# Side-chain swaps in a minibinder against a Sphingomonadaceae prolyl oligopeptidase family protein

Target sequence: MTKIGAGGIALTGEEIAVETGDGIRLNAMLYRPSMAASGPRPAVILCPGGVGTGMFEIVEWLAGPLRDAGFVALTMNWRSGLPDHDPDDVSAGIDWLRAQPGVDGSRIGVMGMSRGGNAALRATARDQRLKACVTFGAVTDLLQQAQGVKDYAPGRYRMFLDWLGSPEENADRYRAVSAITEAAKIRQPLLLVHGQHDMHSPPEQSLWMNEAVRAGGNGESRVEIVPMMCHYGDVIPNHFGFDRLRSIIIPFLIERL

Starting binder sequence: MKTREERRKELLSAMDEQAEKLIKEHPEKKEKILKLKEAMGKAYDADIDDIKKPDEAIKEFLK

The predicted pose of the binder on its target:
């Protein structure tokens, strides 16, 4: 049954809930490949951006195609508008997937967009059951981002103030929730994809993250800066705007999972 | 690091180029493409920190 989500986006998965170990219920959508595929399938958790507890609608463009490519895909919103427990929620998604029939629990990857990119990276650093990570338009150094956007994107600066407090008074909190702080722990294959013209999260967020991960010894990390692309995909959105992203991301996940 | 002004100029130039390509490929959609370009430019000039708002605007113009 097709659900119409935020922005009128048709969601082609099955609506489910992920229960955390401490009893919190996370809203999620499950995408199962057809029964024609033999044996247990690899799985991908897709971590959305957006405000509040997240907008998994913004990763529909990848969730459906991943299912069609033979993955079990799980999009999942967050317990909280605050990012503190985002990695714990990803780990709960892993727990949930490993309990499902038809999922190969040894081949689970993660994808994240924007805030979800930060969350995916933090989860990958902390939970070695994740075997590959890919991000699009990630925010990875929230302290630098908040300090840097005050004159650059005043409304985004206000969002950071409401979200995490002033960076001047809360620098340690910003660092604690930033993926770049944990970069040395990421040992898995990592693909950081970023639009060249992203004004929400400048491409440097992915470049710096990649440098930090590689400096920690992970030679399986790389960055793809995509021309004519912004935070929302192509700079002029259209029904083909995500084809380029799919052509980068899906082969990576096929190869690594 | 590029300044905000440099990034904005590059983004607007890329939007112009991509809109021209889309109009050439789909001339019957010219008015929709130009309206979408204008809407995205406004979203980037205004407070575009709410990723939900740009998605909703794009869906509205594609209806």
């Amino acid at each position: 049954m097709t659900k119409i989500g935020a922005g009128g986006i048709a969601l082609t998965g099955e609506e489910i809930a992920v229960e955390t170990g401490d009893g919190i219920r996370l809203n999620a959508m499950l995408y199962r490949p057809s029964m024609a595929a033999s044996g247990p399938r690899p799985a991908v958790i897709l971590c959305p951006g957006g405000v509040g507890t997240g907008m998994f609608e913004i990763v529909e463009w990848l969730a459906g195609p991943l299912r069609d490519a033979g993955f079990v895909a799980l999009t999942m919103n967050w317990r909280s508008g605050l990012p503190d427990h985002d990695p714990d929620d990803v780990s709960a998604g892993i727990d949930w997937l490993r309990a499902q029939p038809g999922v190969d629990g040894s081949r689970i990857g993660v994808m994240g967009m924007s805030r979800g990119g930060n969350a995916a990276l933090r989860a990958t650093a902390r939970d070695q059951r994740l075997k590959a990570c890919v991000t699009f338009g990630a925010v990875t150094d929230l302290l630098q981002q908040a300090q840097g956007v005050k004159d650059y994107a005043p409304g985004r600066y206000r969002m950071f103030l409401d979200w995490l407090g002033s960076p001047e008074e809360n620098a340690d909190r910003y660092r604690a929730v930033s993926a770049i702080t944990e970069a040395a722990k990421i040992r898995q294959p990592l693909l950081l994809v970023h639009g060249q013209h992203d004004m929400h999260s400048p491409p440097e967020q992915s470049l710096w993250m990649n440098e930090a991960v590689r400096a920690g010894g992970n030679g399986e990390s790389r960055v793809e800066i995509v021309p004519m692309m912004c935070h929302y995909g192509d700079v002029i959105p259209n029904h083909f705007g995500f084809d380029r992203l799919r052509s980068i991301i899906i082969p990576f996940l096929i190869e690594r999972l | 690091m590029k300044t905000r002004e440099e990034r904005r100029k590059e983004l607007l130039s890329a939007m112009d180029e991509q809109a021209e390509k889309l109009i050439k490929e789909h001339p019957e959609k010219k008015e929709k493409i130009l309206k979408l370009k204008e809407a995205m430019g406004k979203a980037y000039d205004a407070d575009i920190d709410d990723i939900k708002k740009p998605d909703e605007a794009i869906k509205e113009f594609l209806k």

The site on this prolyl oligopeptidase family protein consisted largely of loops. Helix 1 of the 63-residue, three-helix binder lay along target Y152, H197, M199, M228, V235 and I236. Helix 2 met target M199, C230, I236 and P237, and the following loop reached H200. Below, residues numbered above 63 belong to the target, and the rest to the binder unless stated otherwise.

All structures and changes in binding were computed, not measured in the laboratory.

## Mutant 1: Q18L

The Q18L variant's predicted affinity was higher than that of the starting design. In helix 1, Q18 had hydrogen-bonded to the backbone of target V235 and I236. Leucine gave up those bonds but stayed against D234, V235 and I236 and added M228, while binder Y44 gained a hydrogen bond to the M199 backbone. Nonpolar packing apparently made up for the lost polar contacts, and Q18L was carried forward.

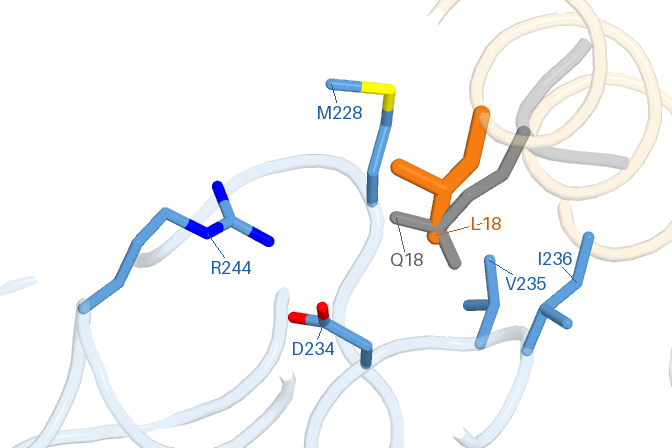
Q18L beside target M228, D234, V235 and I236, with the old side chain gray, the new one orange and target residues blue. Throughout, dashed lines are the polar contacts of just the one model drawn; some don't hold up in repeat predictions, and the text doesn't count them.

## Mutant 2: L11F

The L11F mutant was expected to bind far less avidly than the running best. L11, in helix 1, had rested against target H197 and V235, and with phenylalanine there the binder could not be placed reliably. The rigid ring may have been too bulky for a space that suited leucine.

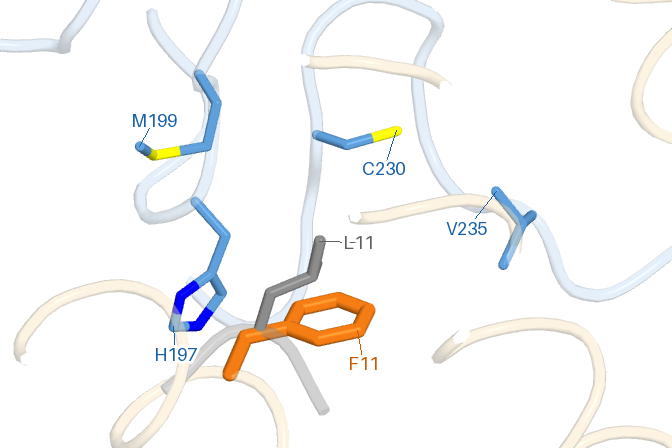
L11F with target H197, M199, C230 and V235.

## Mutant 3: L11F, A19G, Y44F, I48A

The binder with L11F, A19G, Y44F and I48A was predicted to fall far short of the running best, and no dependable complex emerged. Y44F removed the hydroxyl from a helix 2 residue that had hydrogen-bonded to target M199 and H200. I48A shortened a loop side chain lying against A153 and M199, and A19G put a flexible glycine in helix 1. Since L11F alone had a similar effect, the cost of the others was unknown.

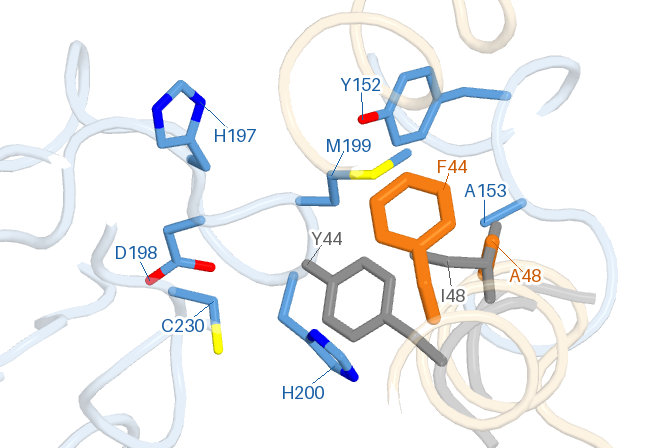
Y44F and I48A, laid onto the earlier design's pose, near target A153, M199, H200 and C230.

## Mutant 4: L18Q, D49F, P54I, D55N

With L18Q, D49F, P54I and D55N, modelled affinity rose above that of the running best. The binder shifted, and the restored Q18 hydrogen-bonded to target D234 and the backbone of M228, V235 and I236. In the binder's loop, D49 had only grazed G155 and R158, whereas F49 lay against H200 and Y232. In helix 3, previously unengaged positions found partners, I54 meeting Y232 and N55 meeting target I9.

Broader hydrophobic coverage plausibly helped, although no swap could be credited individually. All four were carried forward.

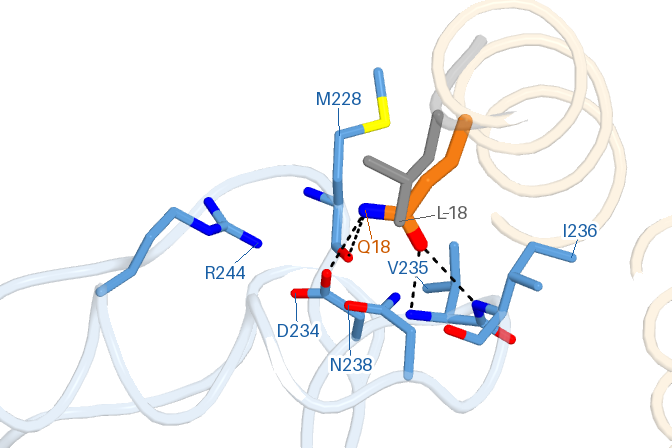
L18Q among target M228, D234, V235 and I236.

## Mutant 5: R4E, M15V, M40Q, D47I

The mutant carrying R4E, M15V, M40Q and D47I was expected to bind much less avidly than the running best. In helix 1, E4 lost the arginine's hydrogen bond to the target Y152 backbone, while V15 kept the methionine's partners. Loop residue I47 lost the aspartate's bond to the R156 backbone. Q40, in helix 2, stayed on P237 and gained a bond to the V235 backbone. The damage could not be traced to any one swap.

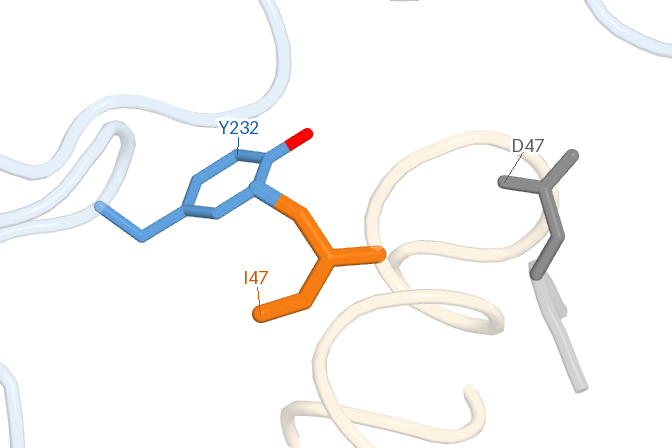
D47I near target Y232, with the old binder laid onto the new pose.

## Mutant 6: M15L

The binder with M15L underperformed the running best in the predictions. Either side chain reached from helix 1 to target V235 and I236, so the local contacts did not explain the drop. Elsewhere, binder Y44 left M199 and bonded to the V235 backbone, D47 lost its bond to R156, and I58 left H239. The branched leucine may have seated the helices differently from the flexible methionine.

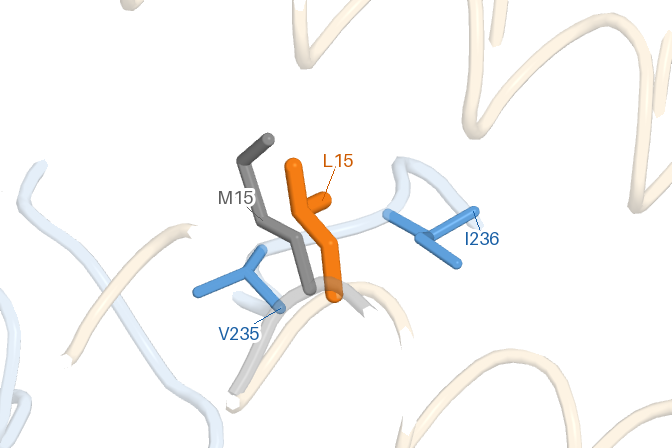
M15L next to target V235 and I236.

## Mutant 7: L36Y

The L36Y variant's computed affinity was far lower than that of the running best. L36, in helix 2, had touched target I236, and tyrosine reached P237 as well. However, binder I58 parted from N238 and H239, and Q18 lost its bond to the M228 backbone. The larger ring perhaps won its extra contact by displacing neighbouring parts of the interface.

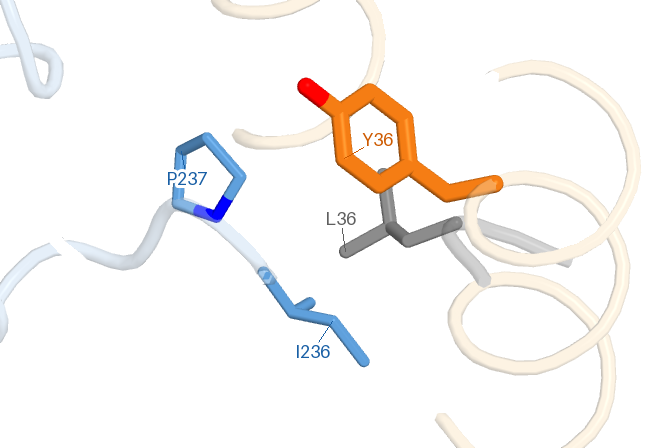
L36Y beside target I236 and P237.

## Mutant 8: F61D

The F61D mutant was predicted to bind less avidly than the running best. Near the end of helix 3, F61 had covered target N238, H239 and F240, whereas aspartate made no lasting contact. Binder I58 also left N238, F49 left Y232, and Q18 lost its bond to D234. A short, charged side chain seemed a poor substitute for a broad aromatic surface.

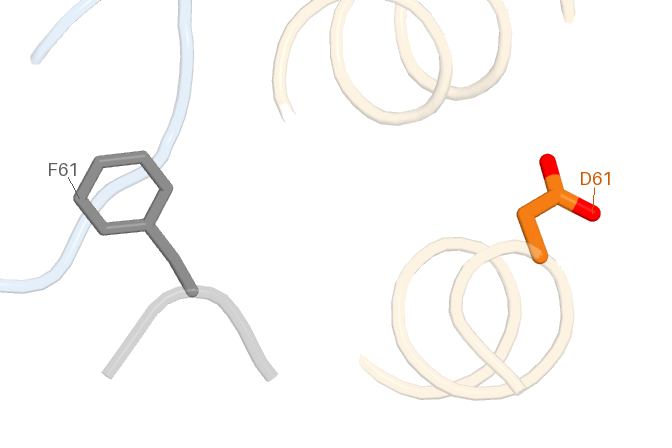
F61D, with the old binder laid onto the new pose and no target residue near enough to draw.

## Mutant 9: L11R, E17D, I51N, F61L

The binder with L11R, E17D, I51N and F61L trailed the running best by a wide margin in predicted binding, and its placement was uncertain. L11R brought a charge to where leucine had met target H197, M199 and V235. The other swaps shortened E17 beside M228, made I51 polar beside target M55, and removed the ring of F61. Burying arginine was a plausible cause, but it was not tested alone.

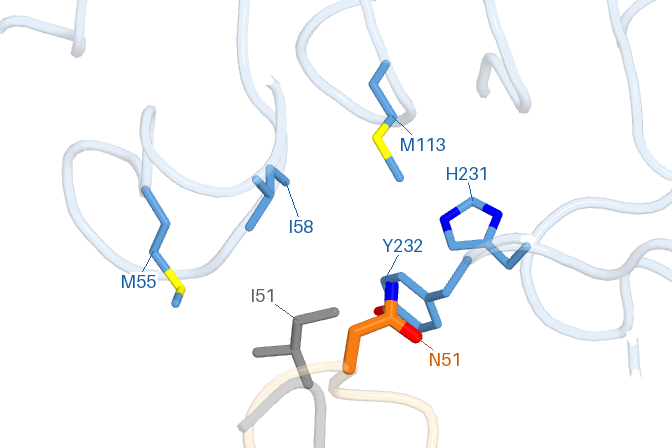
I51N, laid onto the earlier design's pose, with target residues M55, I58, M113, H231 and Y232.

## Mutant 10: R7W

The R7W variant's predicted affinity was about the same as that of the running best. In helix 1, R7 had formed a salt bridge with target E204 and touched M199 and P202. Tryptophan lost the bridge but spread further, onto Y152, H197 and D198. The added packing appeared roughly to offset the lost charge pair, and the swap was not kept.

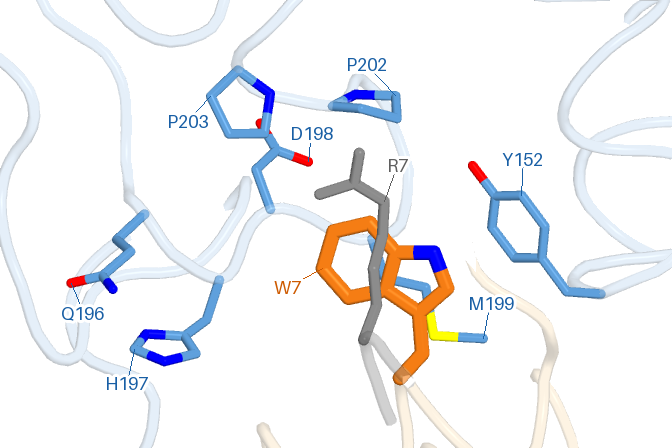
R7W with target Y152, H197, D198, M199 and P202.

## Mutant 11: R7H, A14W, N55F, F61L

The mutant combining R7H, A14W, N55F and F61L was expected to bind far less avidly than the running best. It yielded no trustworthy arrangement on the target. A14, in helix 1, had sat against target H197, where tryptophan may not have fitted. The other swaps altered the partners of target E204, I9 and N238 to F240, and could also have contributed.

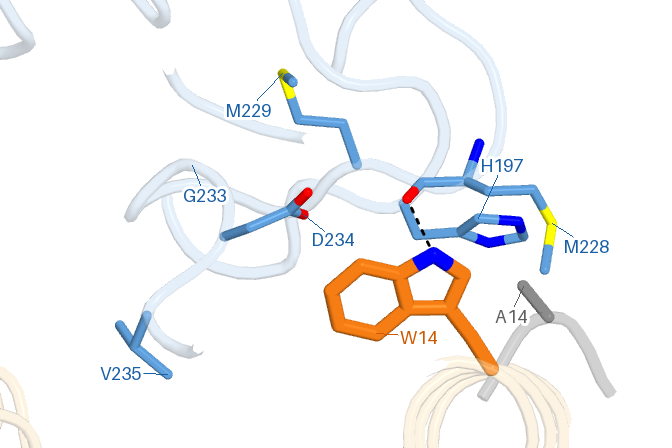
A14W near target H197, M228, D234 and V235.

## Mutant 12: R4F

The binder with R4F was predicted to outbind the running best. Early in helix 1, arginine had leaned on target Y152 and bonded to its backbone; phenylalanine instead settled against A153 and M199. The binder shifted, with Y44 gaining a hydrogen bond to H200 and A14 reaching V235, while L36 left I236 and Q18 lost its bond to M228. The ring probably suited its nonpolar neighbours, though the repositioning may have mattered too. R4F was carried forward.

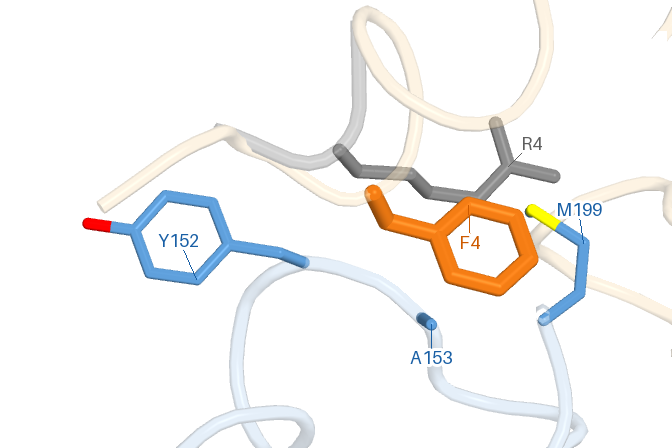
R4F beside target Y152, A153 and M199.

## Mutant 13: I58F

The I58F variant's modelled affinity was lower than that of the running best. In helix 3, I58 had spanned target Y232 and P237, but phenylalanine retained only P237. Binder Y44 lost its hydrogen bond to H200, and A46 lost both its contact with A153 and its backbone bond to G155. Extra bulk here may have tilted the binder's loop away from the target.

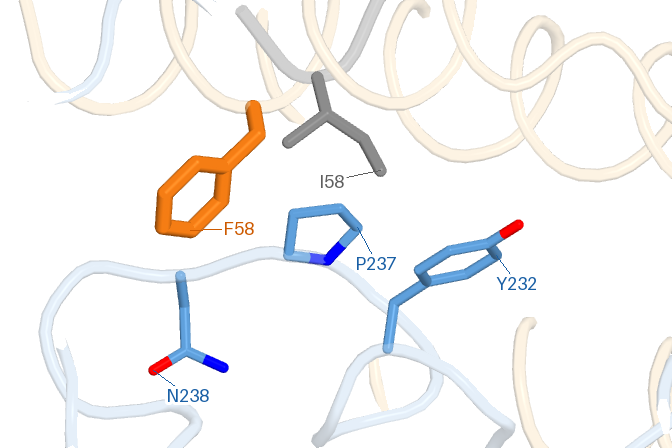
I58F with target Y232, P237 and N238.

## Mutant 14: M15A, L22F, K37I, F49M

The mutant with M15A, L22F, K37I and F49M was expected to bind much less avidly than the running best. Binder M15, L22 and K37 had surrounded target I236. A15 kept that contact but lost V235, F22 merely brushed N238, and I37 scarcely reached I236. In the loop, M49 held M199 and H200 but gave up G155, R156 and M159. Thinner packing at both patches was the likely cause, with no single swap isolated.

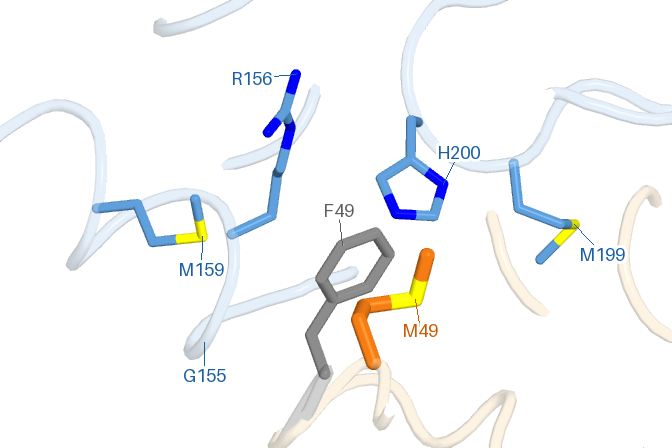
F49M among target G155, R156, M159, M199 and H200.

## Mutant 15: L11P

The binder with L11P fell far below the running best in predicted binding and had no reliable position on the target. L11 had contacted target H197, M199 and V235. Proline lacks both leucine's reach and the backbone amide hydrogen that a helix needs, so it probably distorted helix 1 as well as vacating that space.

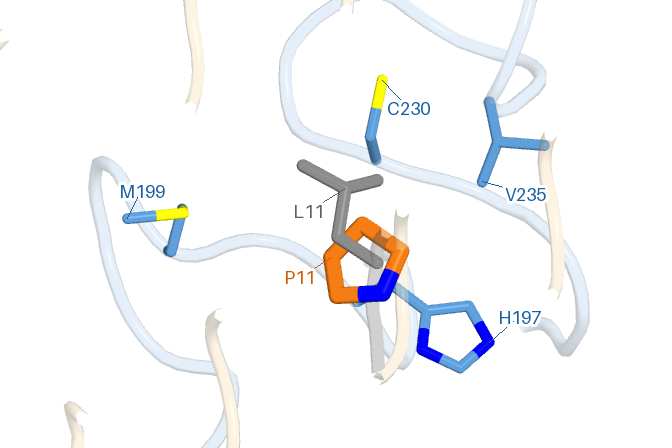
L11P near target H197, M199, C230 and V235.

## The best design and what the target favors

Mutant 12 was the best of the series, with a confidently modelled interface and predicted binding far better than that of the start. It differed from the start by R4F, D49F, P54I and D55N.

Final binder sequence: MKTFEERRKELLSAMDEQAEKLIKEHPEKKEKILKLKEAMGKAYDADIFDIKKINEAIKEFLK

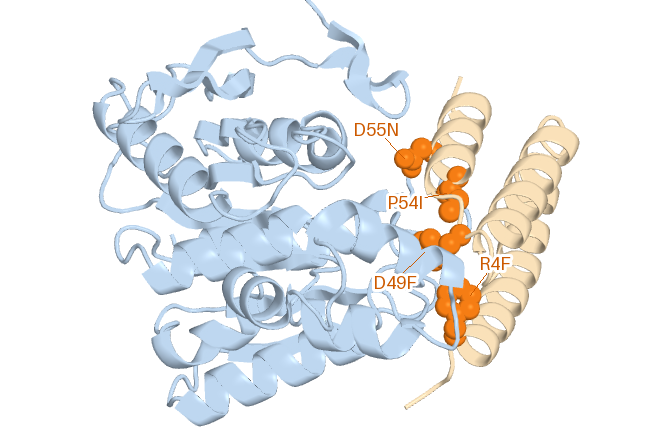
The whole final complex, with the target pale blue, the binder pale orange and side chains that differ from the start as orange spheres.

The predictions favored well-fitted hydrophobic side chains along helix 1: phenylalanine at binder position 4 against target A153 and M199, leucine at 11 against H197, M199 and V235, and methionine at 15 against V235 and I236. Position 7 accepted arginine or tryptophan. At 18, the best design used glutamine to bond to the target backbone, although leucine did better in the only isolated comparison.

Beyond helix 1, the favored design placed Y44 and F49 against target M199 and H200, I54 and I58 against Y232, and F61 against P237 and N238, with hydrogen bonds from Y44 to H200 and N55 to Y232. Of these, only I58 and F61 were supported by single swaps. The predictions argued against phenylalanine or proline at 11, leucine at 15, aromatic bulk at 36 or 58, and aspartate at 61.